# A minibinder against an Alistipes dehydratase

A phenylalanine stood out at the binding site of the Alistipes 3-hydroxymyristoyl/3-hydroxydecanoyl-(acyl carrier protein) dehydratase, offering both a ring for packing and a strand backbone for hydrogen bonding. A 65-residue minibinder covered this residue and its surroundings. All structures and binding effects described here, however plausible, were computed rather than measured.

Target sequence: MKLLNGFFFVEAATTDDEGTCYRLRLDPQHVIFRAHFPGNPITPGVCIVQLVTELLEWMTGRRLELRRVVNVKFLHVLSPAERTSVQVLFRSVDFDGAQCRVKAVLKDGGLQLAQLSLICDDVTEE

Starting binder: MKLFKELGVKDLEELREKYPIYSSGDPEKLKNGEVPYNLSESDADKFKIILEILQELVEEEAAKQ

This is the structural model for those sequences.
């Protein structure tokens, strides 16, 4: 499943002492929001993880495969009925050979929607 | 759907209960003061199967037009 440039779009990127932050726009008309769930559009948790993974690929230019969900906290529902503009802050992105450990926050300004700690494999050459 | 069997569930309702990563939270539970989901360590095999289930549900919904 591919989400970038259909389900979500990158509008801006900034980098500072806190990390790299991407401003994203969701398509509230995306069929995912009809399937999950009819009459009650909610971003699937697996889409949040996939979105972070795809954005990390976009940022690094590498092909990544999720190896492990170390920890994910869902703090607020992300519904297009409530908001379609969000940010992903990459607090850290650490490569050790072909392994990439990432810590990211999905947010809307000061409101955190999710916190993610993931391990991905760089499979660019596979 | 045979993909439900690969996760040891029989339908979408059981999927949501057994694998909270699918839903990212339930608005009704949050409205009732229930705490957000906190998921520790899971392997990517289950994640990939859950994504395939979502893809199939999305395709079914798209066909309804």
């Amino acid at each position: 499943m591919k989400l970038l440039n259909g389900f979500f779009f990158v509008e801006a990127a900034t980098t500072d002492d806190e990390g790299t932050c991407y401003r994203l726009r969701l398509d509230p008309q995306h069929v995912i929001f009809r399937a999950h769930f009819p009459g009650n559009p909610i971003t699937p948790g697996v889409c949040i993880v996939q979105l972070v993974t795809e954005l990390l690929e976009w940022m690094t230019g590498r092909r990544l495969e999720l190896r492990r969900v170390v920890n994910v906290k869902f703090l607020h529902v992300l519904s297009p009925a409530e908001r379609t503009s969000v940010q992903v802050l990459f607090r850290s992105v650490d490569f050790d050979g072909a392994q990439c450990r990432v810590k990211a926050v999905l947010k809307d300004g000061g409101l955190q929607l999710a916190q993610l700690s993931l391990i991905c494999d760089d499979v660019t050459e596979e | 759907m045979k993909l439900f069997k690969e996760l040891g569930v029989k339908d979408l309702e059981e999927l949501r209960e057994k694998y909270p990563i699918y839903s990212s939270g339930d608005p009704e539970k949050l409205k009732n003061g229930e705490v957000p989901y906190n998921l520790s360590e899971s392997d990517a095999d289950k994640f990939k199967i859950i994504l395939e289930i979502l893809q199939e549900l999305v395709e079914e919904e798209a066909a309804k037009q």

The binder's short strand paired with the target strand bearing that phenylalanine, Phe74. One binder loop lay against target His36 and Gly45, and the C-terminal helix crossed target Val46. Each trial modified the current lead, initially the starting binder.

## The C-terminal helix and the His36-facing loop

Trial 1 combined p.Leu51Phe, p.Gln55Ile and p.Val58Phe, and predicted affinity fell. Both phenylalanines reached more of the target from the C-terminal helix, but Ile55 lost the contact with target Met1, and binder Ile21, Tyr22 and Pro36 lost packing. The added bulk may have disturbed the fit elsewhere.

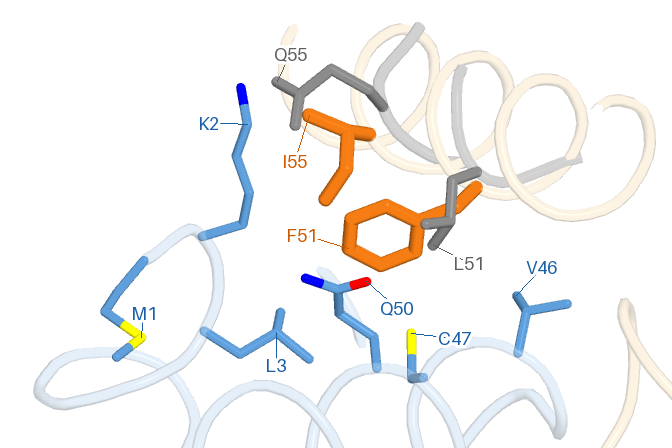
Replacements p.Leu51Phe and p.Gln55Ile, old side chains gray and new ones orange, with target Met1, Val46 and Gln50 in blue. Only one of the repeated predictions is pictured each time, with dashes for its possible hydrogen bonds; the text follows the consensus of the predictions, so the two can differ.

Trial 2, p.Ser24Gln, gave a better predicted binder, which became the current lead. In the binder loop, serine had hydrogen-bonded to the backbone of target Thr43 and touched Phe74. Glutamine kept both contacts, added a bond to the Leu78 backbone and packed against Ile48, Val77 and Leu78. Its longer reach probably let the amide bridge two target loops.

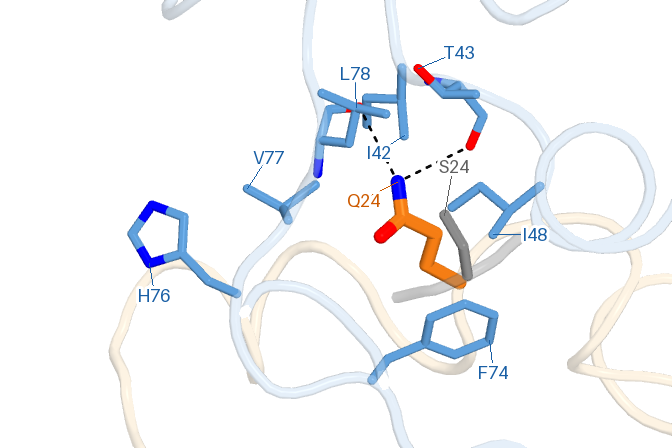
Replacement p.Ser24Gln with target Thr43, Ile48, Phe74, Val77 and Leu78.

In trial 3, p.Ser23Asp, p.Ser42Phe and p.Ala44Ile raised predicted affinity and were all carried forward. Asp23 preserved the hydrogen bond to target His36, and Ile44, in the helix, still rested on target Leu66 and Arg67. Phe42 added packing to an existing backbone bond with target Val69. Greater nonpolar burial may have helped, although no replacement was isolated.

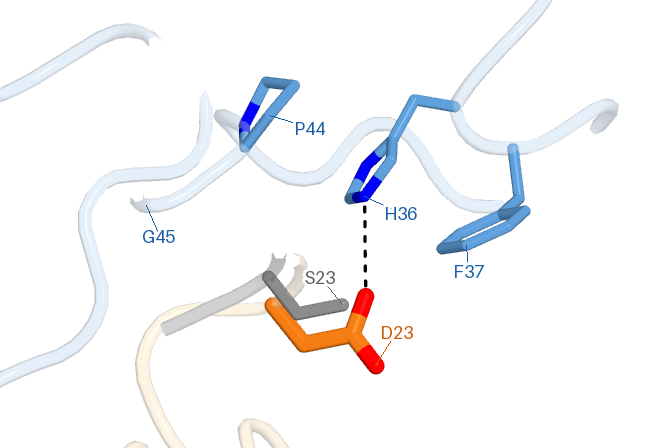
Replacement p.Ser23Asp with target His36, Phe37 and Gly45.

Trial 4 introduced p.Arg16Tyr, p.Tyr22Phe and p.Asn38Ser, giving a far poorer predicted binder. Tyr16 still met target Phe37, but Phe22 lacked the backbone bond to target Gly45, and Ser38 the bond to target Asn71. Binder Pro27 and Leu30 also lost packing, so the cost could not be assigned to one change.

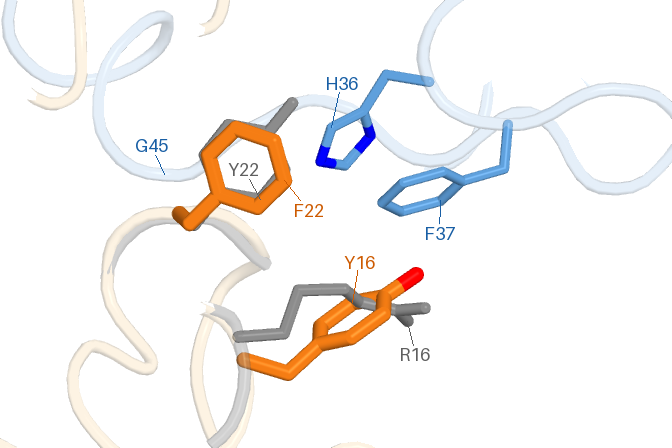
Replacements p.Tyr22Phe and p.Arg16Tyr with target His36, Phe37 and Gly45.

With p.Tyr22Ser, p.Tyr37Ile and p.Leu51Phe in trial 5, predicted affinity fell sharply. Ile37 retained the strand contacts with target Phe74, and Phe51 broadened the helix's packing. Ser22, however, only grazed the target, where tyrosine had covered His36 and Phe37 and made backbone bonds. A loosened binder loop was a plausible cause.

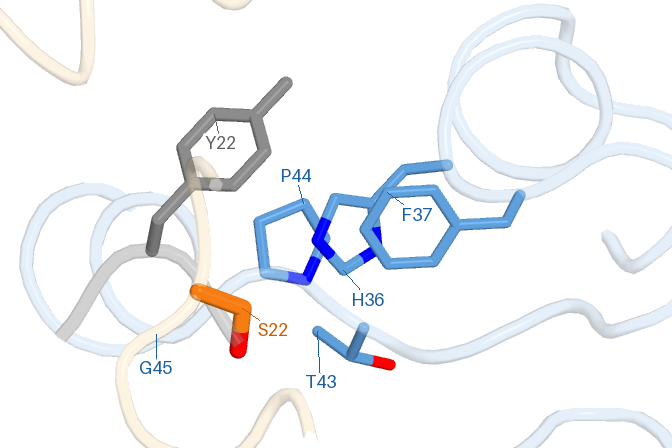
Replacement p.Tyr22Ser with target His36, Phe37, Pro44 and Gly45.

## The target strand and neighbouring loops

Trial 6, p.Glu41Asp, left predicted affinity essentially unchanged and was not retained. The shorter acid kept this loop position's salt bridge to target Arg68 and backbone bonds to Val69 and Val70, suggesting that either length sufficed.

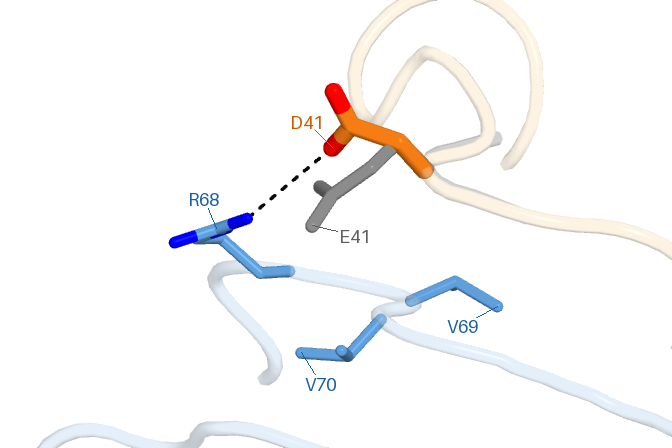
Replacement p.Glu41Asp with target Arg68, Val69 and Val70.

In trial 7, p.Pro27Trp was predicted to destabilize the complex. Proline, in the binder's third helix, had rested on target Ile42, and tryptophan reached Phe37 and Val77 as well. Yet binder Gln24 lost its packing against target Leu78, and binder Leu30 against Val77, as though the large ring had crowded its neighbours.

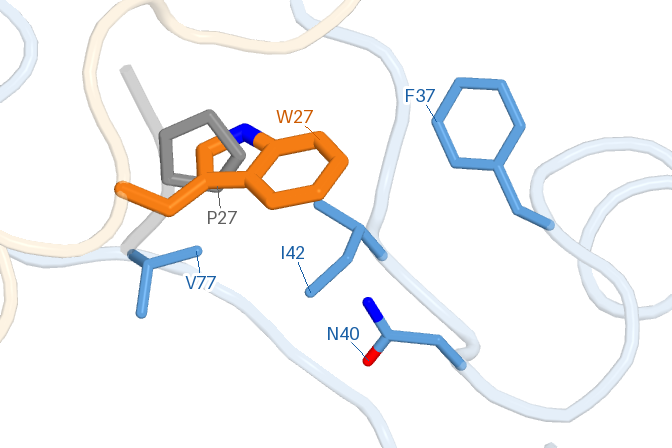
Replacement p.Pro27Trp with target Phe37, Ile42 and Val77.

Trial 8 joined p.Arg16Leu, p.Leu30Ser and p.Lys31Val, producing a much poorer predicted binder. Leu16 still touched target Phe37, but neither Ser30 nor Val31 held a steady contact, whereas their predecessors had covered the target from Phe74 to Val77. The binder loop's hydrogen bonds to target His36 also disappeared. Uncovering the largely nonpolar patch probably contributed.

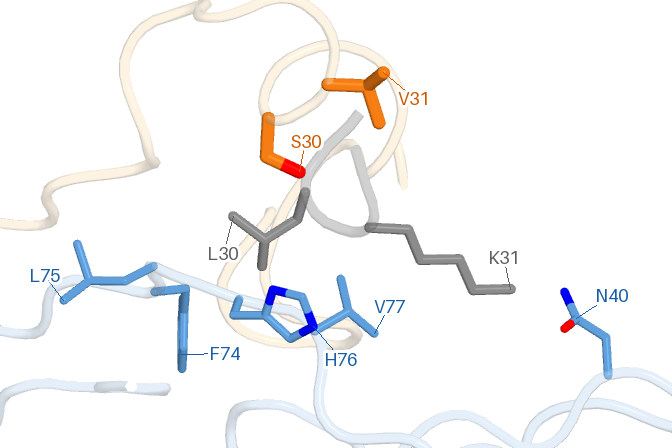
Replacements p.Leu30Ser and p.Lys31Val with target Phe74, Leu75, His76 and Val77.

Trial 9 made p.Asp23Val alone, and predicted affinity fell steeply. Valine packed against target Phe37, but its side chain could not hydrogen-bond to His36, as both serine and aspartate had. The histidine apparently favored a polar partner here.

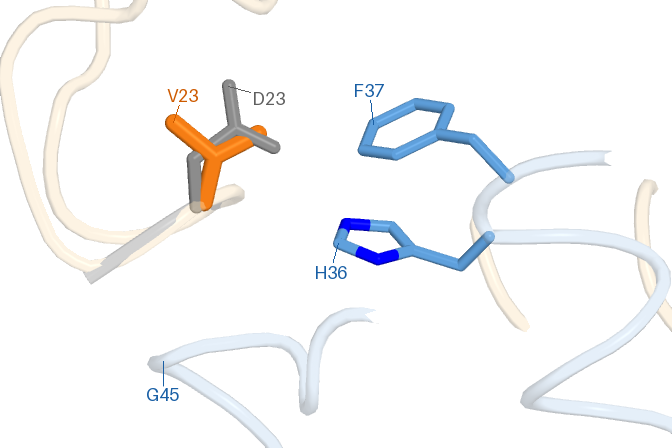
Replacement p.Asp23Val with target His36, Phe37 and Gly45.

In trial 10, p.Gln24Arg yielded a poorer predicted binder. Arginine stayed against target Phe74 and Val77 but forfeited the bonds to the Thr43 and Leu78 backbones, while binder Asp23 lost its bond to target His36. The larger, charged group seemed ill suited to the space the amide had occupied.

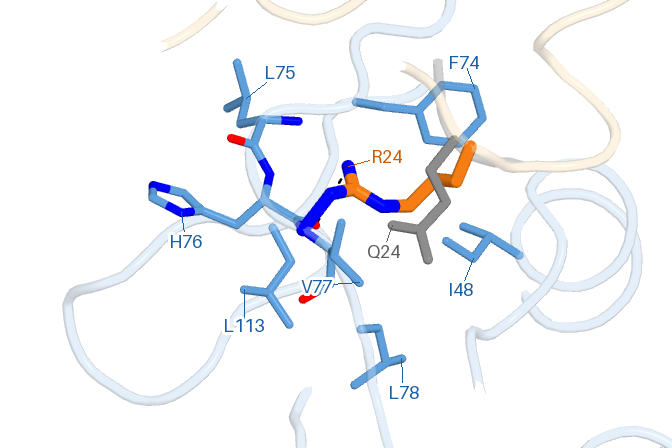
Replacement p.Gln24Arg with target Phe74, His76, Val77 and Leu78.

Trial 11, p.Lys31Arg, was predicted to stabilize the complex and entered the current lead. Arginine retained this third-helix position's packing against target Val77 and added a salt bridge to Glu82. Its longer, forked side chain presumably reached the carboxylate more readily than lysine.

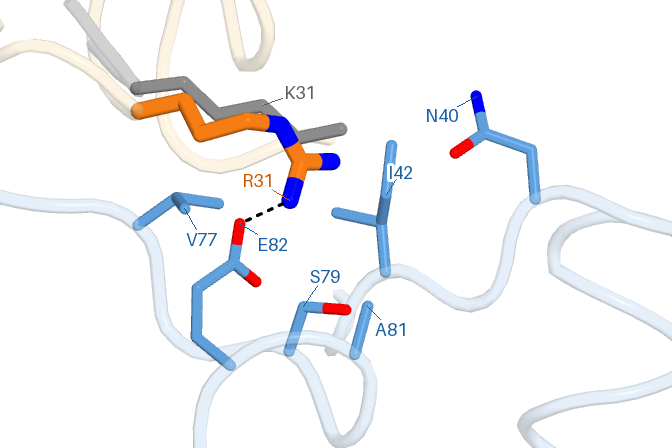
Replacement p.Lys31Arg with target Val77 and Glu82.

Trial 12 combined p.Asn38Tyr, p.Ser40Leu and p.Ala62Thr with little effect on predicted affinity, so the current lead stood. Both strand replacements removed hydrogen bonds to target Asn71, while Thr62 remained peripheral. New packing by binder Leu39 and Glu41 against target Val72 and Val70 may have compensated.

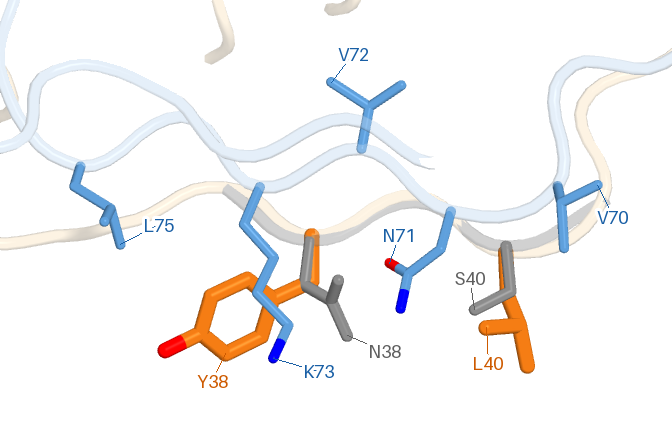
Replacements p.Asn38Tyr and p.Ser40Leu with target Val70, Asn71 and Lys73.

## The loop between target His36 and Phe74

In trial 13, p.Tyr22Arg, p.Gln24Met and p.Leu57Met were predicted to destabilize the complex greatly. Arg22 kept the backbone bond to target Gly45 but lost His36. Met24 preserved much of glutamine's packing without its hydrogen bonds, and Met57 only brushed the target. The loop replacements were the likelier causes, though their effects could not be separated.

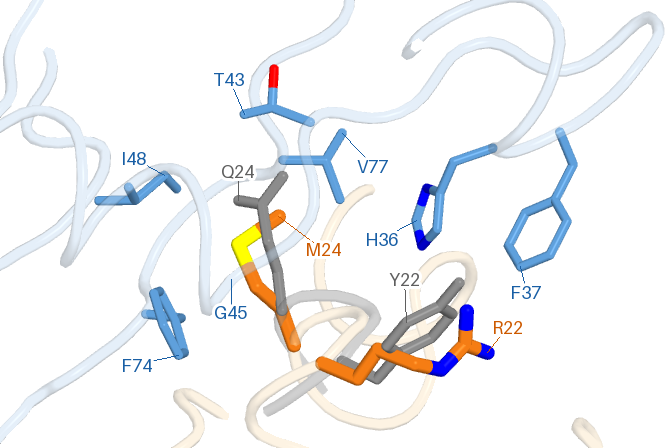
Replacements p.Gln24Met and p.Tyr22Arg with target His36, Thr43, Gly45 and Phe74.

Trial 14, p.Tyr22Val, lowered predicted affinity. Valine maintained the backbone bonds to target His36 and Gly45 but no longer packed against the histidine, and binder Ile21 lost its backbone bond to target Val46. The tyrosine ring probably helped seat the loop.

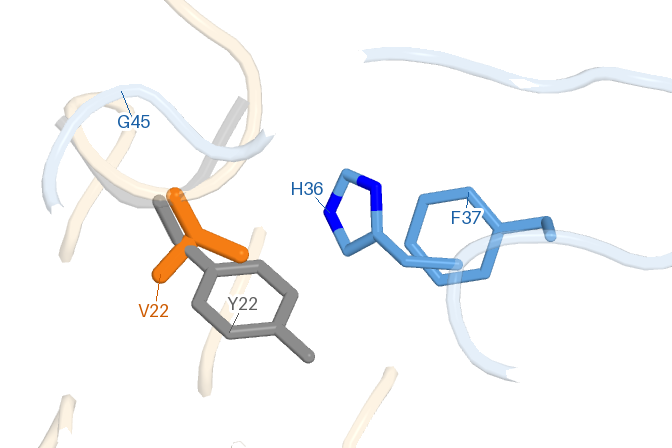
Replacement p.Tyr22Val with target His36, Phe37 and Gly45.

Trial 15, p.Tyr22Lys, gave a far poorer predicted binder. No reliable bound arrangement emerged, so contacts could not explain the result. A flexible, charged chain may have been a poor substitute for the ring beside target His36.

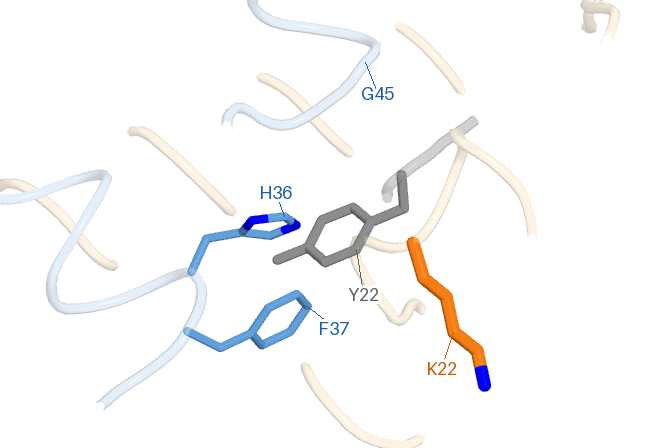
Replacement p.Tyr22Lys with target His36, Phe37 and Gly45.

With p.Gln24Ser in trial 16, predicted affinity fell. The restored serine held target Thr43 and Phe74 but no longer reached Ile48, Val77 or Leu78, and binder Asp23 lost its bond to target His36. This mirrored trial 2 and supported a bridging role for glutamine.

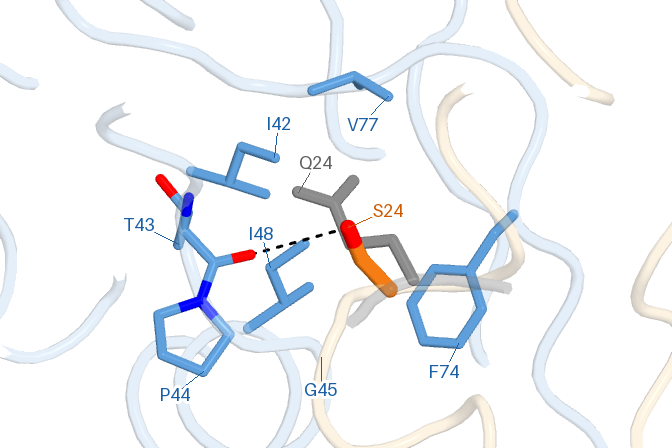
Replacement p.Gln24Ser with target Thr43, Ile48, Phe74 and Val77.

## The flanking helices and the strand

In trial 17, p.Leu30Thr was predicted to destabilize the complex. Threonine still touched target Phe74 and His76 but lost Leu75 and Val77, including the backbone bond to the latter. It was probably too short and polar to cover this surface as leucine had.

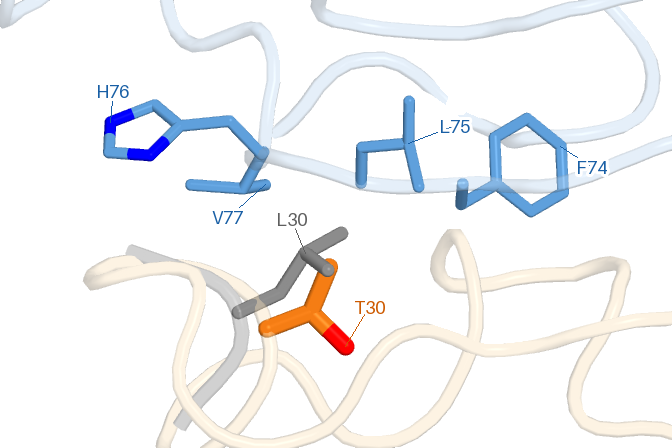
Replacement p.Leu30Thr with target Phe74, Leu75, His76 and Val77.

Trial 18 brought together p.Asn38His, p.Glu41Asp and p.Gln65Arg, giving a comparable predicted binder that was not adopted. His38 preserved the hydrogen bond to target Asn71, and Asp41 the salt bridge to target Arg68. Arg65 placed a like charge beside target Arg34, perhaps tolerated because it lay at the chain's end.

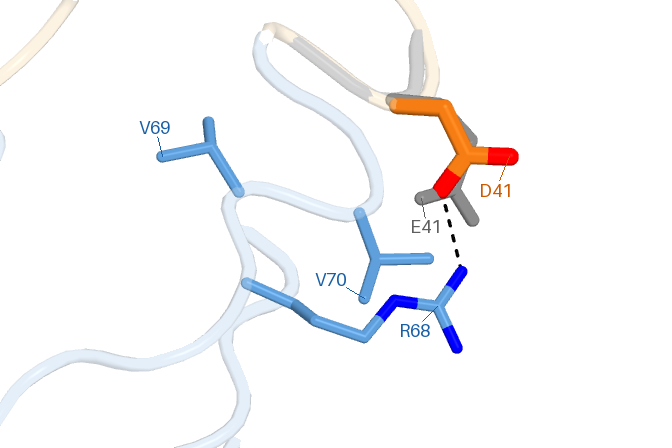
Replacement p.Glu41Asp with target Arg68, Val69 and Val70.

Trial 19 isolated p.Arg16Leu, and predicted affinity fell. Both side chains packed against target Phe37 from the second helix, and binder Asp23 even gained packing, so the contacts left the decline unexplained.

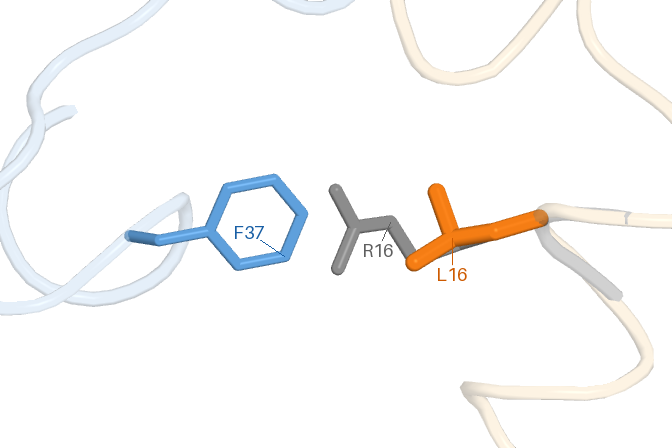
Replacement p.Arg16Leu with target Phe37.

## The interface as a whole

The best design, from trial 11, carried p.Ser23Asp, p.Ser24Gln, p.Lys31Arg, p.Ser42Phe and p.Ala44Ile. It was a far better predicted binder than the starting design, with a confidently modelled interface.

Final binder: MKLFKELGVKDLEELREKYPIYDQGDPEKLRNGEVPYNLSEFDIDKFKIILEILQELVEEEAAKQ

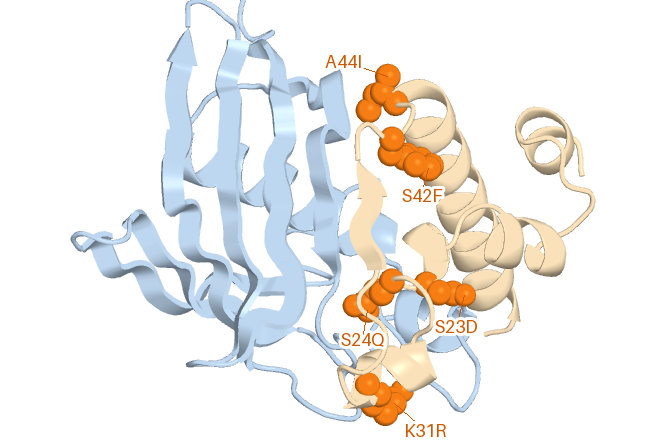
The final complex, target pale blue and binder pale orange, with side chains that differ from the start as orange spheres.

The predictions favored a closely fitted binder loop: tyrosine at 22 against target His36, a hydrogen-bonding side chain at 23, and glutamine at 24 linking the backbones of target Thr43 and Leu78. In the adjacent helices, they preferred compact Pro27, nonpolar Leu30 over target Phe74 to Val77, Arg31 opposite target Glu82 and, for unclear reasons, Arg16. Hydrophobic Phe42 and Ile44 were supported only as a group with Asp23. Binder positions 38, 40 and 41 were more permissive, with backbone pairing intact, although only acids were examined at 41.

The predictions disfavored removing the ring at 22, losing hydrogen bonds at 23 or 24, and shortening Leu30. They also weighed against tryptophan at 27 and the combined bulky replacements in the C-terminal helix, where new packing came at the expense of contacts elsewhere.